The target was a RelE/ParE family toxin from a type II toxin-antitoxin system of an unclassified Rhizobium, or possibly one domain of it. The site lay mostly on helices, with a short strand and the N-terminus at one edge.

The target sequence: MPDVVLSPKAEDDLREIWLSIAVHNEAAADKLILRLFAKMKLASDHPHIGPQKAELGEKTRFLTVGDYIILYEPRDDEIFVASIVYGGRDVQNRL

The starting binder, a nanobody: QVQLVESGGGLVQAGDSLRLSCAASGRLNIVFRLGWFRQAPGKERERVASILSFVDLTDYADSVKGRFTISRDNAKRTLYLQMNTLKPEDTAVYYCAAESYTRQYYWGQGTQVTVSS

Co-folded model of the target and the binder:
């Protein structure tokens, strides 16, 4: 997806997410990754759709998919995805 | 929207090696997974090996583990299948395939691999 740019951290996050689920269910791991990419693609079309989280960076915004949080920033023709984190109750409930 | 062209098939002896290539073109940014399938006469097409496009994670059918290696060169937009220690049971038409982020499949036309005893 040329409109979605993943940081090295975000690539590692996606790998870890897929692996953690795939040991039990590869189809479920695939489905989650596809849902994450669908949300990132939506944000590339509507860069300000995610709420701001300025504490993490001047332009930082976030998206949620289930218990996962995608941290990204809008850019001219794309979004930059900084990380994808599994939310704990403390972090997830505030976001 | 994705075109795939295989090459490198042929007739070899049991125990030989072959390297298949797949040239990919078109909208490659929509590709979620790349892989190789094969179909022997009278059998259903089966997955041989796959690689996730976003993180280079590989997976193999049990029948080829330790003998076959999937890899790719992003600069050349080429997917490879290195097939070592070939057996007559590996005789099949080998297909390069791409699965998009919308679960659409794109297929090459296939390349014949024949392994004689």
């Amino acid at each position: 997806m040329p409109d979605v740019v993943l940081s090295p951290k975000a690539e590692d996050d996606l790998r870890e997410i897929w692996l953690s689920i795939a040991v039990h269910n590869e189809a479920a791991a695939d489905k989650l990754i596809l849902r994450l990419f669908a949300k990132m693609k939506l944000a590339s079309d509507h860069p300000h759709i995610g709420p701001q989280k300025a504490e993490l960076g001047e332009k930082t915004r976030f998206l949620t998919v289930g218990d996962y949080i995608i941290l990204y920033e809008p850019r001219d023709d794309e979004i930059f995805v900084a990380s994808i984190v599994y939310g704990g109750r403390d972090v997830q409930n505030r976001l | 929207q994705v075109q795939l062209v295989e090459s490198g098939g042929g007739l070899v002896q049991a125990g030989d090696s072959l390297r298949l290539s797949c040239a990919a073109s078109g909208r490659l940014n929509i590709v979620f997974r790349l892989g190789w399938f094969r179909q022997a006469p009278g059998k259903e097409r089966e997955r041989v090996a796959s690689i996730l496009s976003f993180v280079d994670l590989t997976d193999y059918a049990d029948s080829v583990k330790g003998r076959f290696t999937i890899s790719r060169d992003n600069a050349k937009r080429t997917l490879y299948l290195q097939m070592n220690t070939l057996k007559p049971e590996d005789t099949a038409v080998y297909y390069c395939a791409a699965e998009s982020y919308t679960r659409q499949y794109y297929w090459g036309q296939g390349t014949q691999v024949t392994v004689s005893s």

Residues are numbered sequentially along each chain, not by an antibody scheme. All structures and outcomes here were computed, not measured.

At the start, the binder's CDR1 laid Phe32 against the target's Asp30, Ile33 and Leu34, while its Arg33 formed a salt bridge with that aspartate. In CDR2, Leu52, Phe54, Val55 and Leu57 covered a patch around the target's Trp18. In CDR3, Tyr101 and Arg103 rested on the target's Phe37 and Leu34, respectively.

With N29S + S53T, the complex was predicted to form far more readily. The smaller Ser29 kept the target's Pro2 but let go of Met1, and position 53 had no lasting contact before or after. The binder's Arg33 and Arg47 gained salt bridges to the target's Glu26, suggesting an indirect benefit. This became the working design.

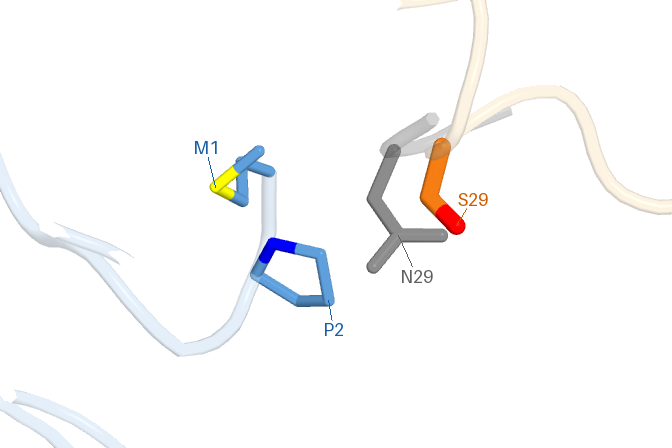
N29S near the target's Met1 and Pro2, with the old side chain gray, the new one orange and target residues blue. These views use one predicted model apiece and draw its polar contacts as dashes; the description keeps to bonds found in a majority of the models.

I30L + V31I against the working design: the predicted advantage went to the working design. Neither CDR1 position had held a steady contact. The variant docked differently, with Leu30 only grazing the target's Trp18 and Glu26, so the reshaped loop apparently gained little.

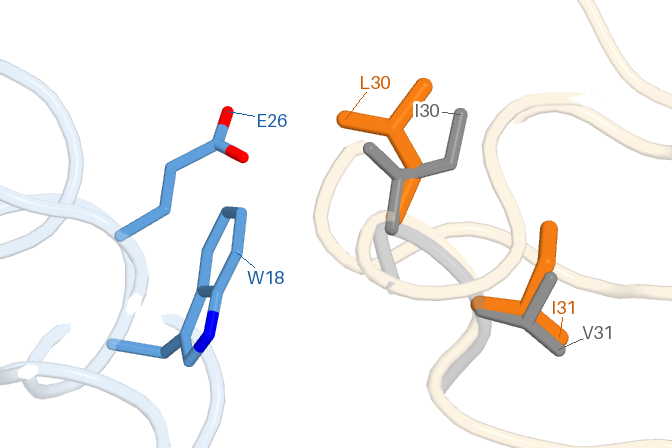
I30L + V31I near the target's Trp18 and Glu26, with the old binder overlaid on the new pose.

Predicted affinity after S29G + F54E + V55F + L57W was greatly reduced. The binder's Val55 had hydrogen-bonded through its backbone to the target's Arg15, and its Leu57 had covered Arg15, Trp18 and Leu19. In a new pose, Phe55 moved to the target's Val4, Phe37 and Met40, and Trp57 found no steady partner. Glu54 put a charge against the target's greasy Leu34 and Phe37, probably a poor match.

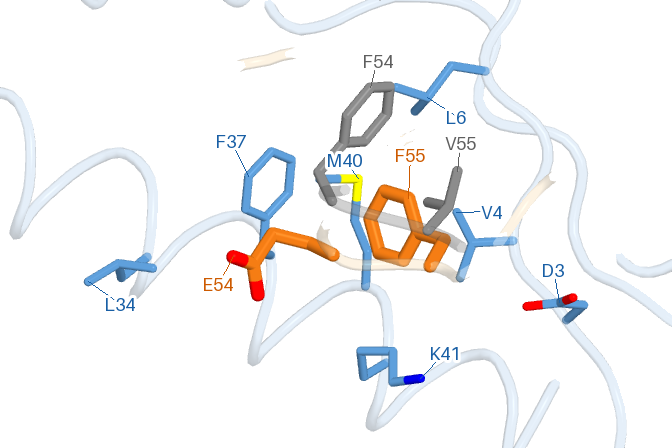
V55F and F54E with the target's Val4, Leu34, Phe37 and Met40, the old binder overlaid on the new pose.

Against the working design, L52K + L57S lost heavily on predicted affinity, and the complex could not be modelled reliably. Both CDR2 leucines had leaned on the target's Trp18. Making both polar at once plausibly left that ring with too little hydrophobic cover.

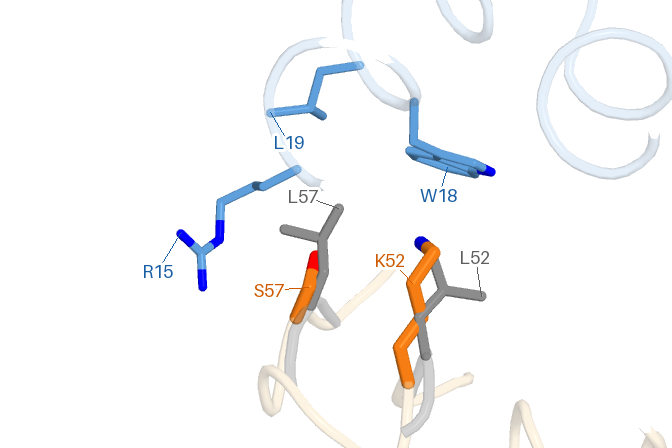
L52K + L57S placed on the earlier pose, beside the target's Arg15, Trp18 and Leu19.

The L57W + R103Q variant seemed, in the predictions, to bind far less strongly. Gln103 still touched the target's Leu34, but Trp57 kept Arg15 and Trp18 while losing Leu19. The binder also lost Val55's backbone hydrogen bond and Arg33's bridge to the target's Glu26. The bulky indole may have unseated CDR2.

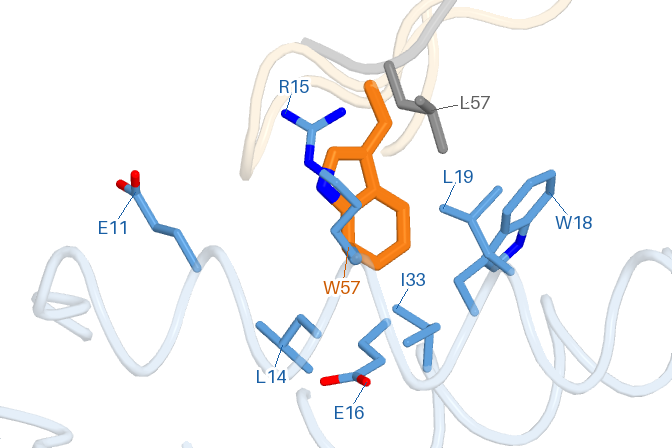
L57W among the target's Arg15, Trp18 and Leu19.

With I30L + L34M + L52K + R103G, the complex was expected to form far less readily. In a shifted pose, Lys52 stayed on the target's Trp18 and paired with Glu26, which the binder's Arg33 and Arg47 released. The binder's Leu30 and Met34 made no stable contact, and Gly103 gave up the target's Leu34. The new salt bridge apparently could not cover these losses.

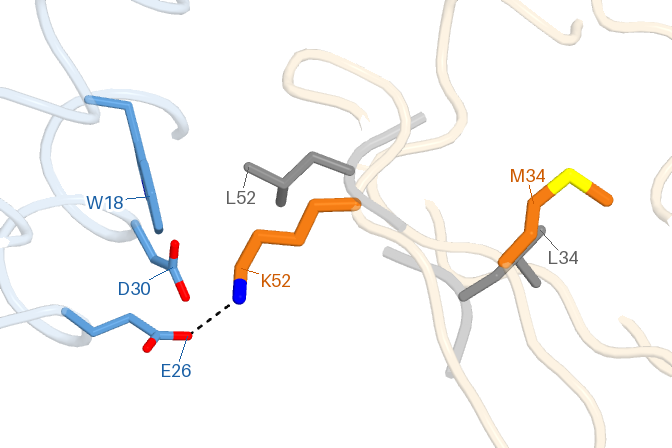
L52K and L34M, with the target's Trp18, Glu26 and Asp30.

Comparing F32K + L57V with the working design, the predictions strongly favored the working design, and the variant's placement was uncertain. A charged lysine is a poor substitute for a ring lying on the target's Ile33 and Leu34, and the shorter Val57 may have struggled to span Arg15, Trp18 and Leu19.

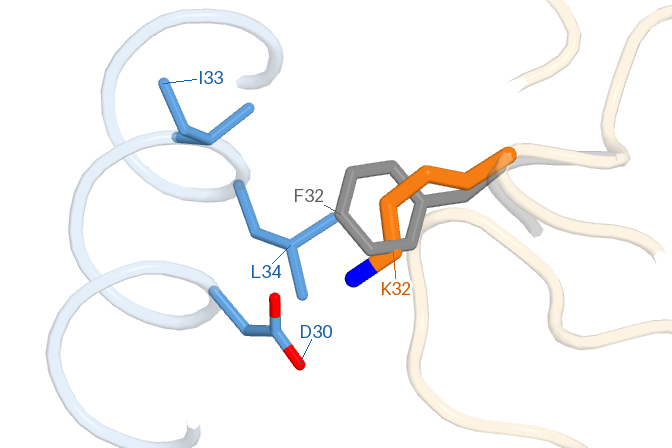
F32K placed on the earlier pose, facing the target's Asp30, Ile33 and Leu34.

Computed affinity after S29P + R33Y + D59P + R103L fell sharply, with no dependable pose. Tyrosine could not reproduce the binder's Arg33 salt bridges to the target's Glu26 and Asp30, and the prolines may have strained the backbone. Removing the binder's Asp59 from beside the like-charged Glu26 did not rescue the set.

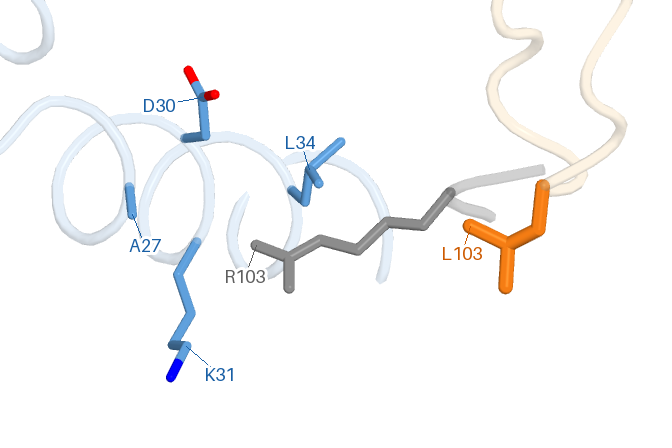
R103L placed on the earlier pose, near the target's Asp30, Lys31 and Leu34.

F32Y + Y101V lost to the working design by a wide margin in predicted affinity, again without a trustworthy pose. Tyr32 added a hydroxyl to a closely packed ring, while Val101 removed the ring that had reached the target's Met1, Leu34 and Phe37. Either could have been responsible.

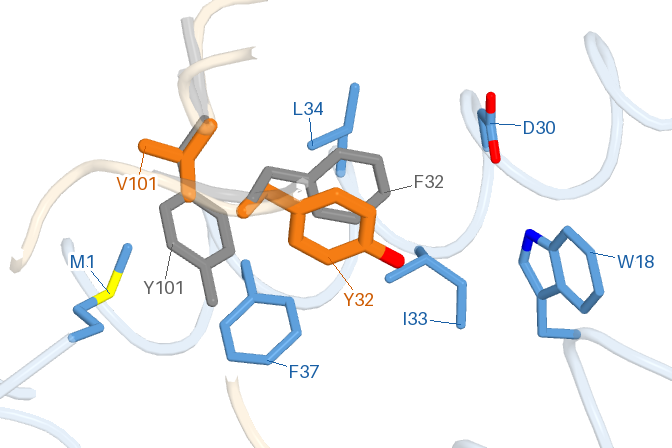
F32Y + Y101V placed on the earlier pose, with the target's Met1, Ile33, Leu34 and Phe37.

F32M + L52V + D59H + Y101V also appeared to bind far more weakly in the modelling, and its position was unresolved. The binder's residues 32, 52 and 101 were all nonpolar but smaller than before, suggesting that greasiness could not replace size and shape along the target's Trp18, Leu34 and Phe37.

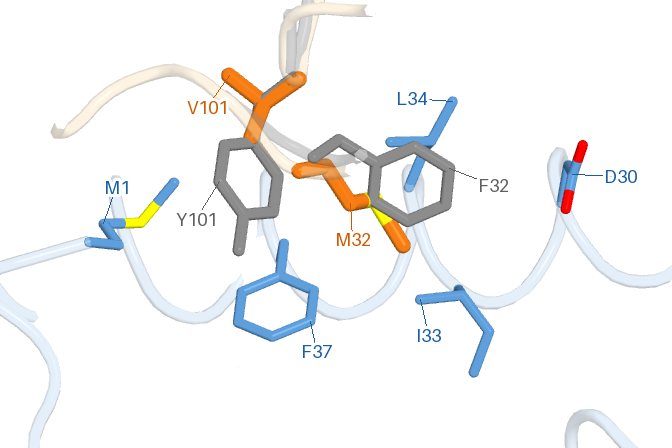
F32M and Y101V placed on the earlier pose, with the target's Ile33, Leu34 and Phe37.

Given I30L + V31I + L52K + S100D, the complex was predicted to form more readily. The pose shifted, and the previously idle position 30 settled its leucine among the target's Val4, Phe37, Met40 and Lys41. Lys52 left the target's Trp18 to bridge Glu26 and Asp30, as the binder's Arg33 and Arg47 released Glu26 and its Phe54 and Val55 moved onto Trp18. The binder's Ile31 and Asp100 only brushed the target.

Every mutation here except S100D had appeared in a losing variant, so the benefit probably depended on the combination and its pose. This became the working design.

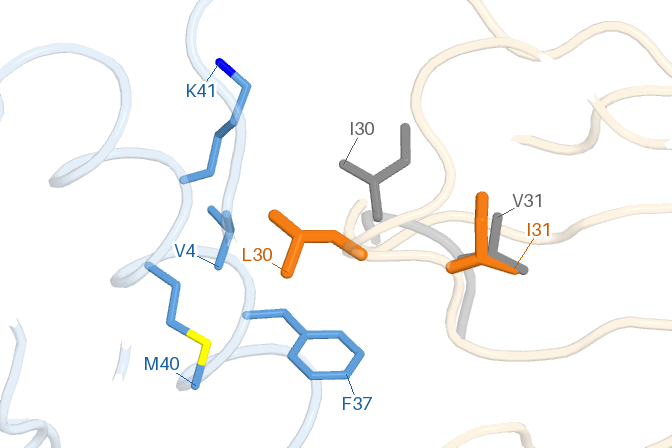
I30L + V31I with the target's Val4, Phe37, Met40 and Lys41, the old binder overlaid on the new pose.

Between S29I + I31L + R33W + F54Y and the working design, the computed advantage lay firmly with the latter. Ile29 could not keep serine's hydrogen bond to the target's Asp3, Trp33 had no lasting contact, and the binder's Arg27 came near the like-charged target Lys41. These costs may have outweighed Tyr54's new hydrogen bond to the target's Asp30.

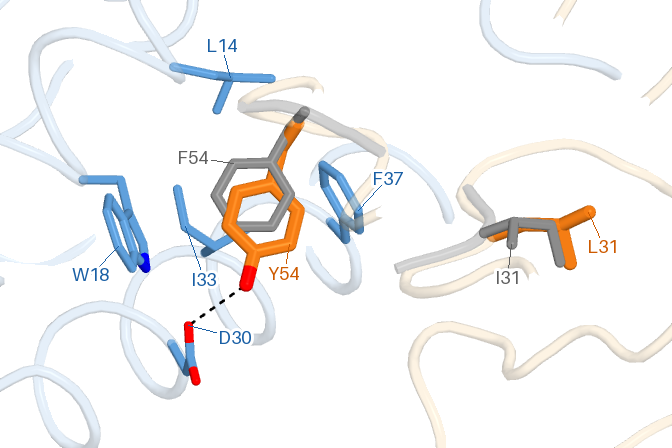
F54Y and I31L, with the target's Trp18, Asp30, Ile33 and Phe37.

Predicted affinity after V55I + L57M improved. The longer Ile55 kept the target's Arg15 and Trp18 and reached Leu19, while Met57 stayed on Trp18. The binder's Phe54 also gained a backbone hydrogen bond to the target's Arg15. Together, these modest changes seemed to seat CDR2 more snugly, and both joined the working design.

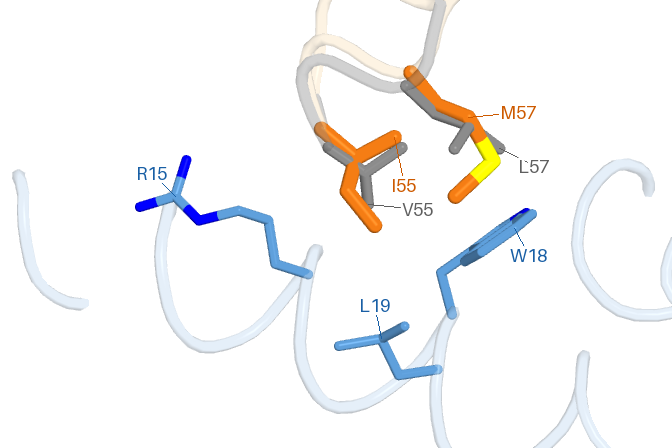
V55I + L57M against the target's Arg15, Trp18 and Leu19.

Against the new working design, L30W + F32Y + R33Y + I55L lost badly on predicted affinity and gave no credible pose. Tryptophan may have been too large for Leu30's niche by the target's Val4 and Met40, and Tyr33 lacked the charge to pair with the target's Asp30.

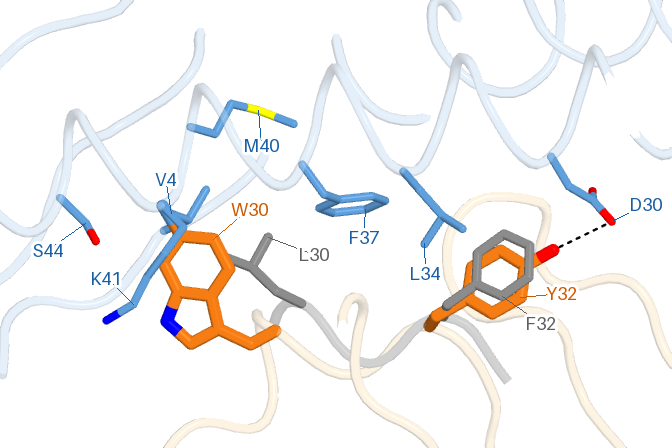
L30W and F32Y, with the target's Val4, Leu34, Phe37 and Met40.

The modelling suggested that L30V + F54V + Y101W + R103W bound much less strongly. The binder docked differently, with Val30 out of the niche and Val54 off the target's Trp18. Its CDR3 tryptophans left the target's Leu34 and Phe37 for the area around Arg15. Shrinking some anchors while enlarging others probably spoiled the fit.

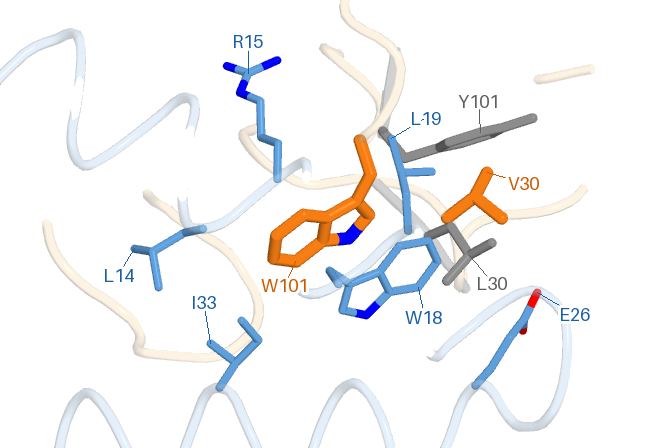
Y101W and L30V with the target's Arg15, Trp18 and Glu26, the old binder overlaid on the new pose.

With I31L + F32V, the complex was expected to form much less readily. Val32 kept the target's Leu34 and Phe37 but lost Asp30 and Ile33, and Leu31 gave up a marginal contact. The binder's Leu30 also slipped off the target's Phe37 and Met40, hinting that the Phe32 ring helped position the whole loop.

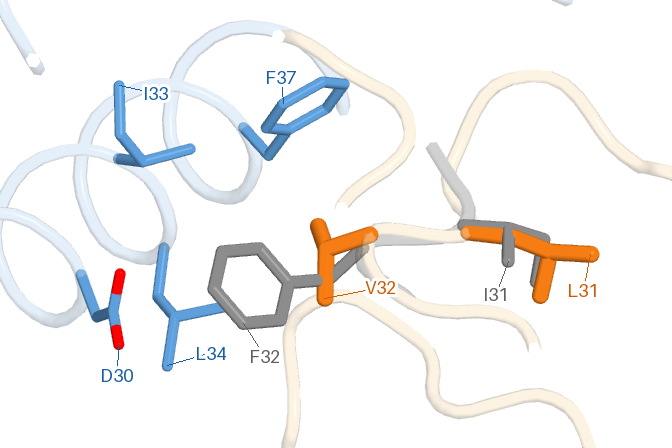
F32V + I31L beside the target's Asp30, Ile33, Leu34 and Phe37.

For L30M + F54E versus the working design, the predictions clearly and heavily favored the working design; the variant had no reliable pose. Glu54 replaced a ring on the target's Trp18 and Ile33 with a charge, a likely penalty, though the more flexible Met30 may have contributed.

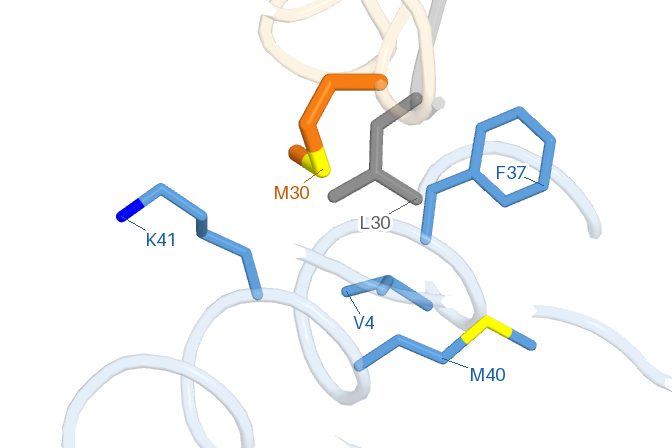
L30M placed on the earlier pose, among the target's Val4, Phe37, Met40 and Lys41.

The best design overall carried N29S + I30L + V31I + L52K + S53T + V55I + L57M + S100D. It had a confidently modelled interface and was predicted to bind far better than the start.

Its sequence: QVQLVESGGGLVQAGDSLRLSCAASGRLSLIFRLGWFRQAPGKERERVASIKTFIDMTDYADSVKGRFTISRDNAKRTLYLQMNTLKPEDTAVYYCAAEDYTRQYYWGQGTQVTVSS

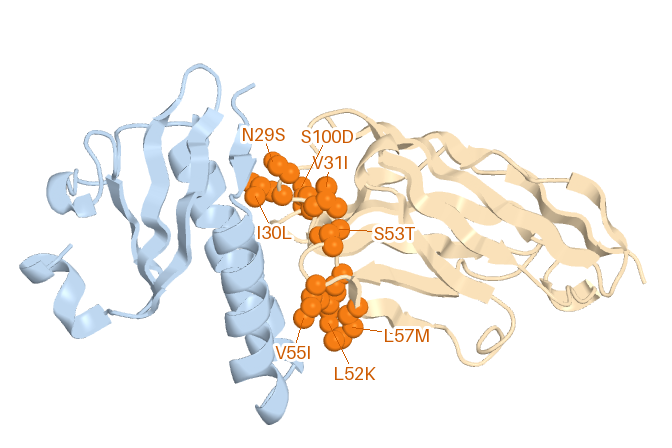
The final complex, with the target pale blue, the binder pale orange and side chains changed from the start as orange spheres.

The predictions favored hydrophobic cover at both ends of the site. At one end, the binder's Leu30, Phe32 and Tyr101 surrounded the target's Phe37, with the leucine reaching Val4 and Met40. At the other, the binder's Phe54 and the medium-sized Ile55 and Met57 covered the target's Trp18. The target's acidic Glu26 and Asp30 suited positive side chains at binder positions 52 and 33, although Lys52 succeeded only in one combination. At the edges, the binder's small, polar Ser29 hydrogen-bonded to the target's Asp3, and its Arg103 lay on the target's Leu34.

The predictions disfavored every variant that replaced the binder's Phe32, Arg33, Phe54, Tyr101 or Arg103, and those with tryptophan, serine or valine at 57. Because mutations always came in groups, these are warnings about combinations more than single residues. Overall, the models favored keeping the aromatic anchors, making small adjustments around them, and placing positive charge where the target's acids could reach it.